User: How can a nanobody grip a surface where greasy side chains lie among lysines, arginines and glutamates? My target is a RelE/StbE family mRNA interferase toxin from a Bacteroidota type II toxin-antitoxin system.

Target sequence: MHMYSIEFTRNALKSLKKIDLVYQRLIIEKIEALQINPHESGNVKALKGVSGYYRLRVADYRVIYELNNNMLVILIIDINHRKDVYR

Starting nanobody: EVQLVESGGGVVQPGGSLRLSCAASGFTVDDRNMYWYRQAAGIERELIASISDDGDIYYVDSVKGRFTISRDNSENTMYLQMNSLRAEDTGLYYCAAIELDDRRLRINRYWGQGTLVTVSS

Here is the predicted structure of the unmutated complex.
């Protein structure tokens, strides 16, 4: 049961496929939770300078998504490991 | 259409063994990451074992060394061999599959109905 639909960019889905089995499952669970509460406290921050874009933290991974409240769509744009983001 | 059907649950004494089966239809068992979960009364489902499409295997610490996950592509079935069963292993056991759909750019999660395992004397 959920309010928003979840869509992925091709790049985000490719990244998800390469993630270790245990963390892939966890990331999917946390993404699914956004459908009910897209502003989950504690793990979500709005991205500075870009309206409608957010970052969800899952263990050492960062999930970048766009929230479209008019269409009720969460678009998963990118999934990166924290270490890769510092490059 | 994707379906997962578990079987092999039952009543067993402590120290005993059971083999659970998860028969899949609508996809081949080596095309998806697949999972065994269990649910004890009053508790959320917990992951206990998983096998990736590439064959990488994971177990939670509480079952490591006692349970073995496997699959048979010719029968399109995933298995969980459970040895040295304990009372705390009692619960409803589910298999699950996650589809990462490249064409539709979405994720689908599929569950079986569950099979009951009771460990008691």
């Amino acid at each position: 049961m959920h309010m928003y639909s979840i869509e992925f960019t091709r790049n985000a889905l490719k990244s998800l496929k390469k993630i270790d089995l245990v963390y892939q499952r966890l990331i999917i669970e946390k993404i699914e939770a956004l459908q009910i509460n897209p502003h989950e406290s504690g793990n979500v921050k709005a991205l500075k300078g870009v309206s409608g874009y957010y970052r969800l933290r899952v263990a050492d991974y960062r999930v970048i998504y766009e929230l479209n409240n008019n269409m009720l769509v969460i678009l998963i744009i990118d999934i990166n490991h924290r270490k890769d983001v510092y490059r | 259409e994707v379906q997962l059907v578990e079987s092999g649950g039952g009543v067993v004494q402590p120290g005993g063994s059971l083999r659970l089966s998860c028969a899949a239809s609508g996809f081949t068992v080596d095309d998806r990451n697949m999972y065994w979960y269990r649910q004890a009364a009053g508790i959320e489902r917990e992951l206990i074992a998983s096998i990736s499409d590439d064959g990488d295997i994971y177990y939670v610490d509480s079952v490591k060394g006692r349970f073995t996950i496997s699959r048979d592509n010719s029968e399109n079935t995933m298995y969980l061999q459970m040895n040295s069963l304990r009372a705390e292993d009692t619960g409803l056991y589910y298999c699950a599959a996650i589809e990462l759909d490249d064409r539709r750019l979405r994720i689908n999660r599929y569950w079986g109905q569950g099979t009951l395992v009771t460990v008691s004397s």

Advisor: It has to cover the nonpolar parts of this largely helical site while leaving the charges paired or in water. Nothing here rests on a measurement: structures and outcomes are all predictions. Numbering is sequential along each chain, with no antibody scheme. Each round makes a substitution in the parent, the best nanobody so far.

User: What does I98L in CDR3 do?

Advisor: I98L is predicted to weaken binding, so the parent stays. I98 rests against target I28, whereas the leucine variant cannot be placed reliably. Moving the side chain's branch may disturb the fit, but there are no new contacts to judge by.

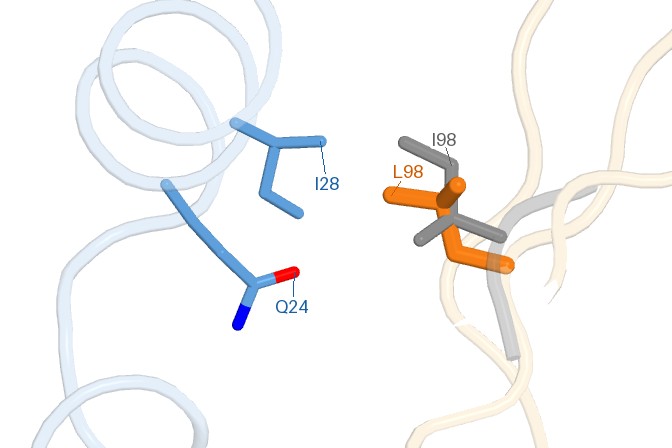
I98L, with the old side chain in gray, the new one in orange, and target Q24 and I28 in blue. Here and below, any dashes link polar atoms that lie close in one sampled model; a bond that most other predictions lack is treated as absent in the text.

User: And L100F, in the same loop?

Advisor: L100F comes out ahead in the prediction and becomes the parent. Leucine touches target L13 and K17; phenylalanine keeps those and reaches L16, Q24 and I28. The broad ring probably covers this helical surface more fully, including the hydrocarbon stem of the lysine.

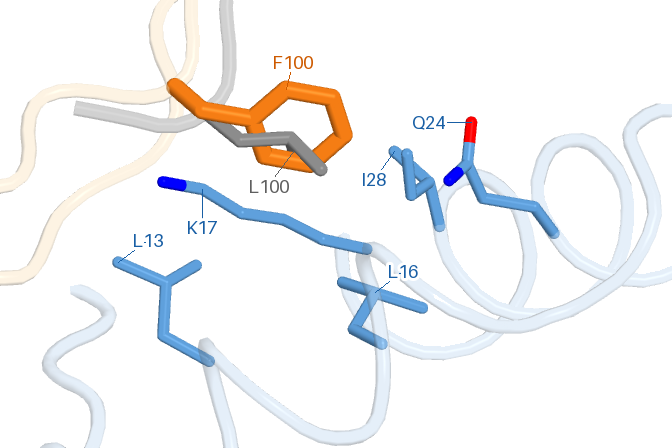
L100F among target L13, L16, K17, Q24 and I28.

User: How does I107V in CDR3 fare?

Advisor: It is predicted to be neutral and is not carried forward. Isoleucine lies against target F8, L13 and I28, while the shorter valine retains F8 and I28. The reach to L13 seems dispensable, perhaps because binder F100 also covers that residue.

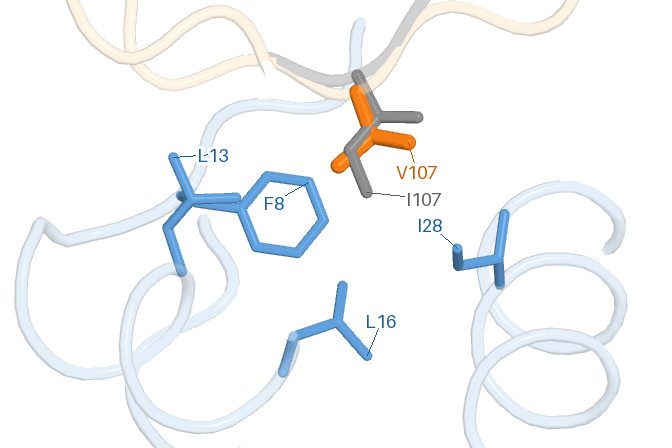
I107V with target F8, L13, L16 and I28.

User: What about I98L with F100 in place?

Advisor: This variant is a poorer predicted binder, and I98 stays. Either side chain meets target I28, but the hydrogen bond from binder framework residue Y37 to target E29 disappears. That suggests leucine unsettles its surroundings in this parent.

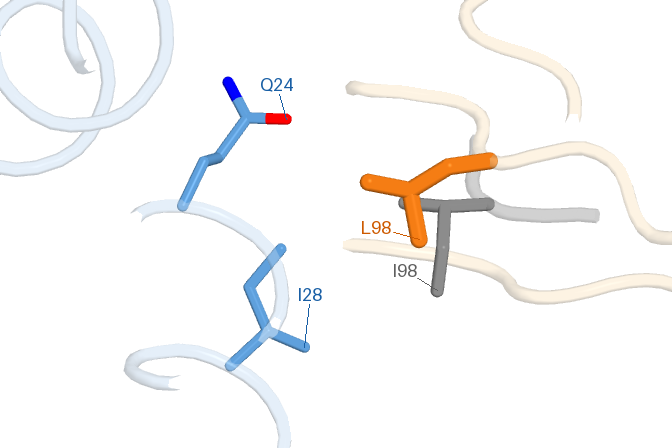
I98L beside target Q24 and I28.

User: What happens with D102A in CDR3?

Advisor: Predicted affinity decreases sharply, so D102 is retained. The aspartate forms a salt bridge with target K17, and the alanine variant has no dependable bound structure. A methyl group cannot pair with lysine, so losing the charge is a likely cause.

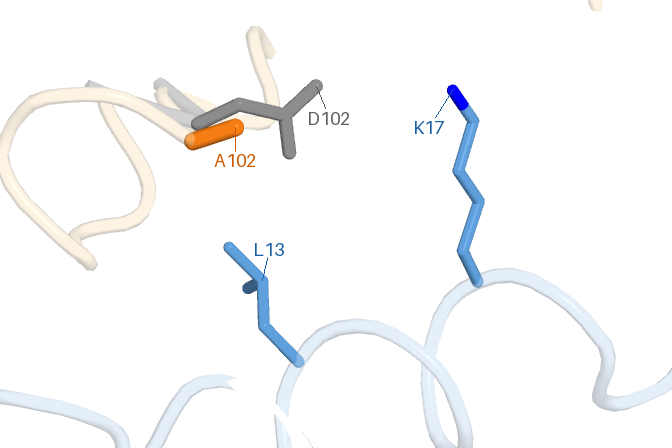
D102A near target L13 and K17.

User: And F100G?

Advisor: F100G is predicted to be strongly deleterious and is dropped. The ring spans target L13, L16, K17, Q24 and I28; with glycine, the nanobody's placement becomes uncertain. Removing the side chain presumably uncovers that patch and also makes the loop more flexible.

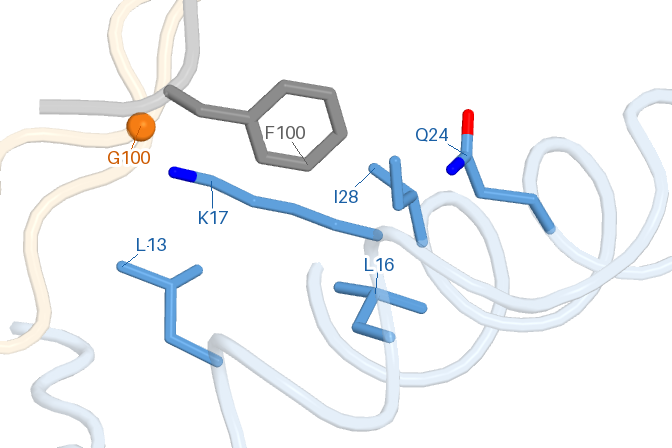
F100G laid onto the parent's pose, with target L13, L16, K17, Q24 and I28.

User: Over in CDR2, what does S52T do?

Advisor: S52T comes out behind in the prediction, leaving the parent unchanged. Serine and threonine both sit against target L21, so the contacts do not explain the difference. There may be little room for the added methyl group.

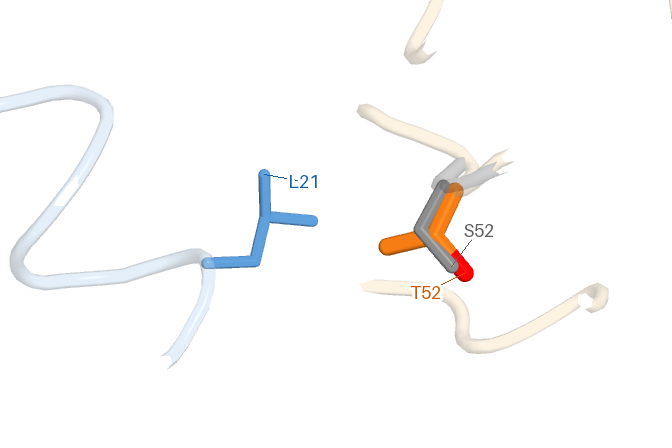
S52T next to target L21.

User: How about L105M in CDR3?

Advisor: It is predicted to weaken binding and is set aside. L105 makes a backbone-to-backbone hydrogen bond with target F8, on a strand, and leans on target R10. Methionine preserves both and adds target L13. The extra contact may not repay the cost of ordering a more flexible side chain.

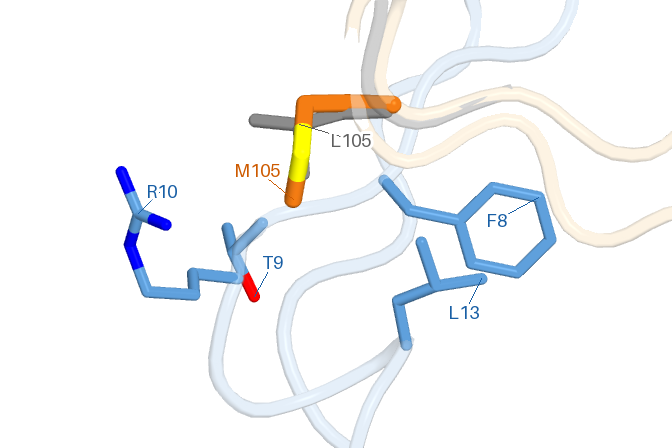
L105M with target F8, T9, R10 and L13.

User: What is the outcome for D101E in CDR3?

Advisor: D101E gives a much poorer predicted binder, so aspartate stays. D101 only grazes target L13, and the glutamate variant yields no trustworthy arrangement, leaving the contacts uninformative. Since the charge is conserved, the shorter side chain may matter for the loop's own shape.

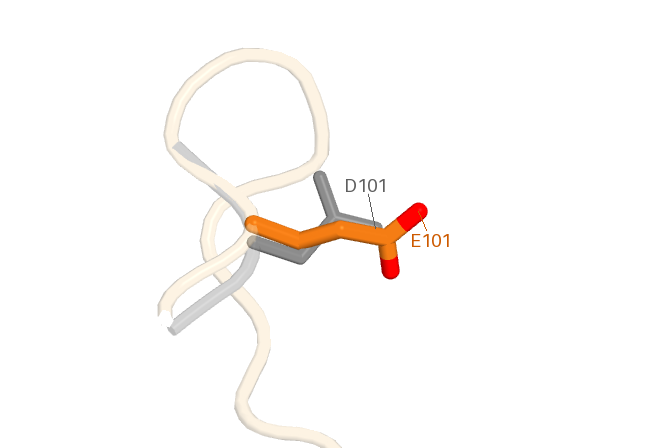
D101E, with no target residue close enough to be drawn.

User: And L105E?

Advisor: Predicted affinity decreases greatly, and L105 remains. Leucine's backbone bond to target F8 and its contact with R10 give way to an uncertain binding geometry. Glutamate could in principle pair with that arginine, but this round and L105M together suggest a preference for leucine's branched, nonpolar shape.

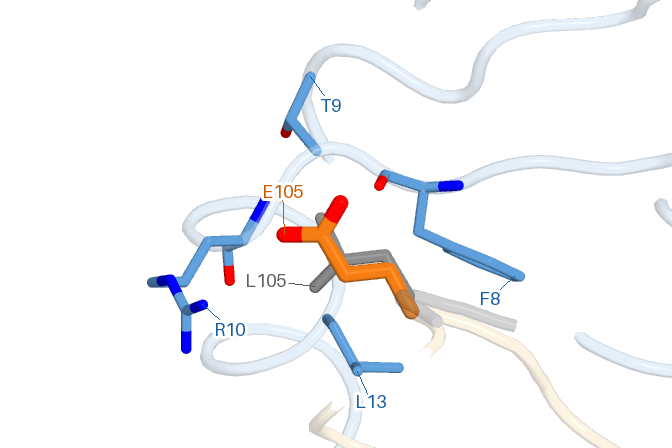
L105E alongside target F8, T9, R10 and L13.

User: What does R109T, toward the end of CDR3, do?

Advisor: R109T is predicted to be beneficial and joins F100 in the parent. The salt bridge to target E32 becomes a hydrogen bond. In the binder framework, Y37 gains a hydrogen bond to target R25, while L47 loses its contact with that residue. A small, neutral side chain may serve E32 without bringing another positive charge near R25.

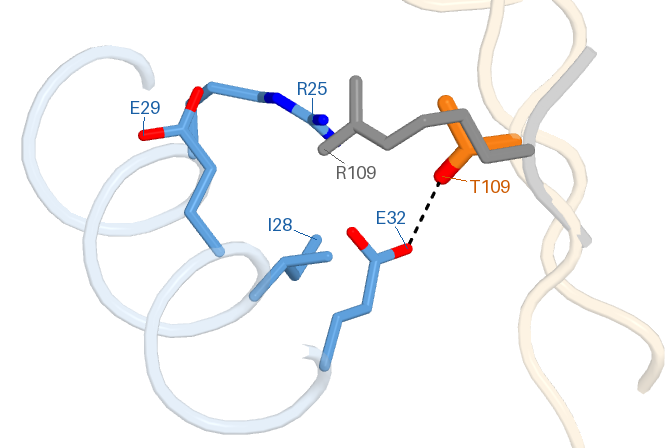
R109T with target R25, I28, E29 and E32.

User: How does N33R in CDR1 fare?

Advisor: It comes out far behind in the prediction and is discarded. Asparagine touches target L21 and hydrogen-bonds to Q24. Arginine does the same and also presses against Q24, so no lost contact accounts for the result. Its bulk, or its charge near target K17 and K18, could be responsible.

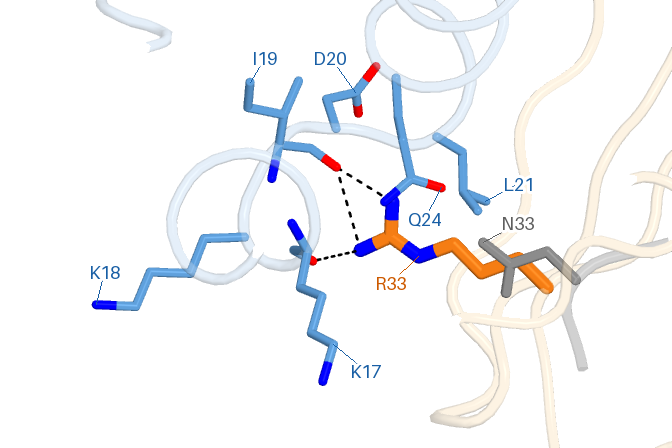
N33R near target K17, K18, D20, L21 and Q24.

User: What about I98L in the parent carrying F100 and T109?

Advisor: Here I98L is predicted to strengthen binding, and it is carried forward. Position 98 still meets target I28. Binder T109 gains a hydrogen bond to target R25, while binder I107 loses touch with target L13. Only R109T separates this round from the previous I98L comparison, so the preference depends on residue 109. Perhaps the smaller threonine leaves room for leucine to settle.

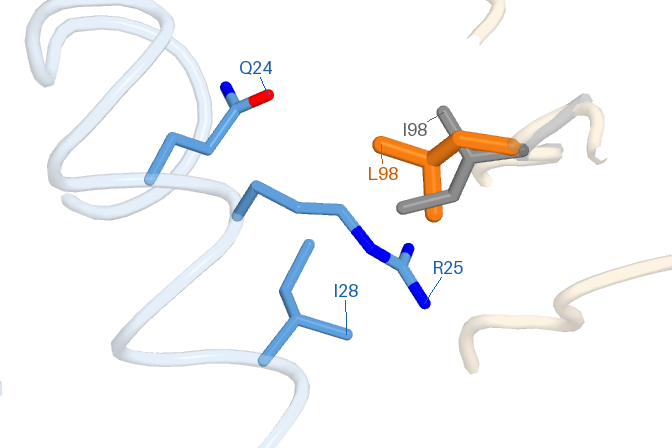
I98L with target Q24, R25 and I28.

User: What happens with S52M?

Advisor: S52M is predicted to be strongly deleterious, so serine stays. S52 sits against target L21, but the methionine variant cannot be positioned with confidence. Although a greasy side chain might seem suited to leucine, this result and S52T both point toward limited space.

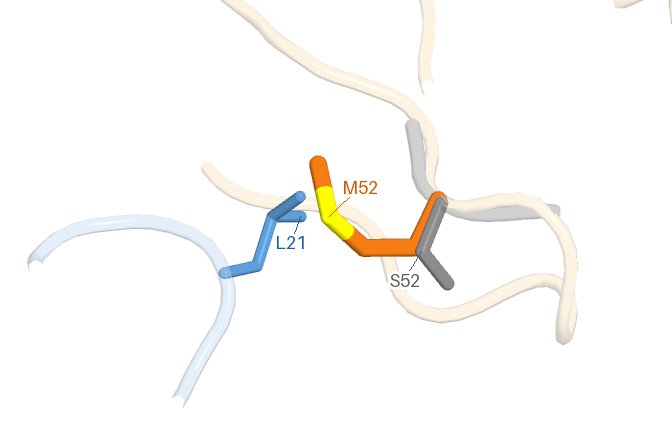
S52M laid onto the parent's pose, beside target L21.

User: And F100G, now with L98 and T109?

Advisor: Predicted affinity again decreases steeply, and F100 is kept. In this parent the ring covers target L13, L16 and K17, while the glycine variant has no well-defined placement. The substitutions at 98 and 109 apparently cannot make up for that missing packing.

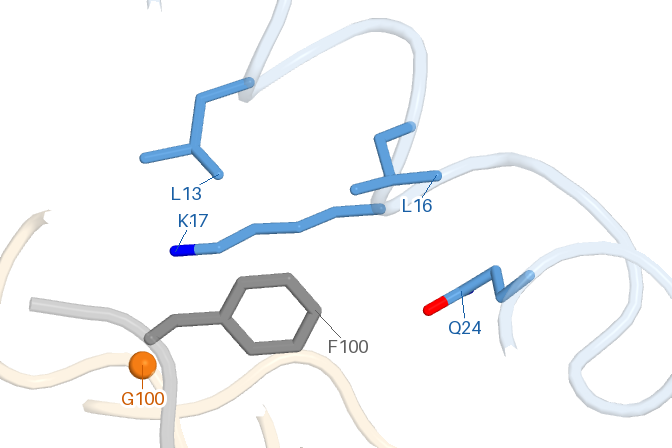
F100G among target L13, L16, K17 and Q24.

User: What does D56N in CDR2 do?

Advisor: Predicted affinity is essentially unchanged, and the parent keeps D56. Aspartate and asparagine each merely brush target L21. The negative charge seems to contribute little at this edge of the interface.

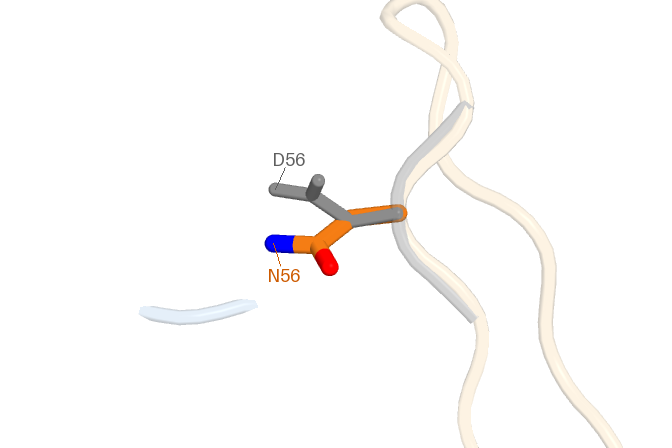
D56N, with no target residue near enough to appear.

User: How about I107P?

Advisor: I107P is predicted to weaken binding greatly and is not kept. Proline retains isoleucine's contacts with target F8 and I28 and adds L16, while binder F100 gains target Q24. However, binder R106 loses its salt bridge to target E7, and binder T109 its hydrogen bond to target E32. Proline restricts the backbone and lacks an amide hydrogen, so it probably distorts a stretch that tolerates valine.

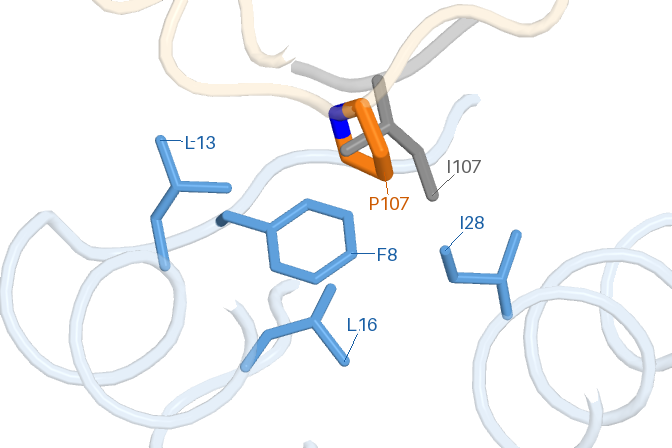
I107P with target F8, L13, L16 and I28.

User: And F100Q?

Advisor: The glutamine variant is a far poorer predicted binder, so the parent stands. Where phenylalanine covers target L13, L16 and K17, glutamine reaches only K17. Its polar amide is probably a poor match for the leucines.

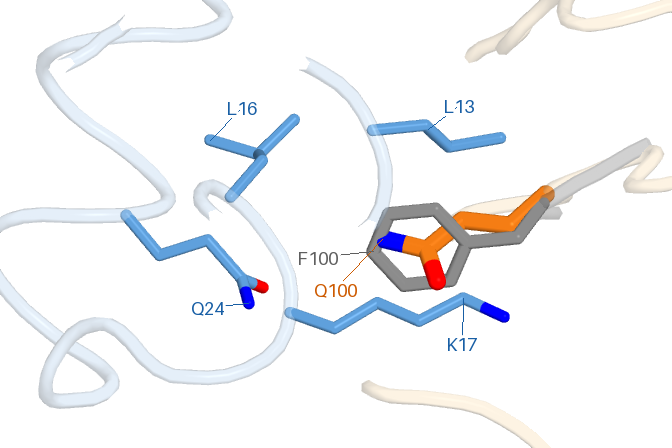
F100Q beside target L13, L16, K17 and Q24.

User: Which design is best overall?

Advisor: The L100F/R109T/I98L nanobody leads the series. It is a far better predicted binder than the start, and its interface is modelled with confidence.

Final nanobody: EVQLVESGGGVVQPGGSLRLSCAASGFTVDDRNMYWYRQAAGIERELIASISDDGDIYYVDSVKGRFTISRDNSENTMYLQMNSLRAEDTGLYYCAALEFDDRRLRINTYWGQGTLVTVSS

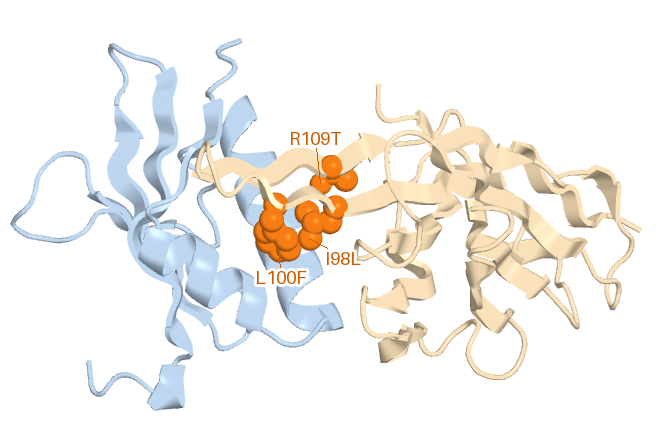
The whole final complex, with the target in pale blue, the binder in pale orange, and the side chains changed by L100F/R109T/I98L as orange spheres.

User: What does this target want from a binder?

Advisor: The predictions favor a nonpolar CDR3 core bordered by polar partners. At binder position 100, phenylalanine does best among the residues tried, covering target L13, L16 and K17. Position 107 accepts isoleucine or valine against target F8 and I28, and position 105 prefers leucine, lying on target R10 with its backbone bonded to F8. Position 98 also covers target I28, favoring leucine when 109 is threonine and isoleucine when it is arginine.

Around that core, the predictions favor aspartate at 102 for target K17, threonine at 109 for target R25 and E32, and asparagine at 33 for target Q24. Position 52 does best as a small serine beside target L21. The modelled interface also pairs binder R106 with target E7 and binder Y37 with target R25 and E29, though no round varies either position.

They disfavor glycine or glutamine at 100, alanine at 102, proline at 107, methionine or glutamate at 105, arginine at 33 and added bulk at 52. They also favor keeping aspartate at 101, however little of the target it touches.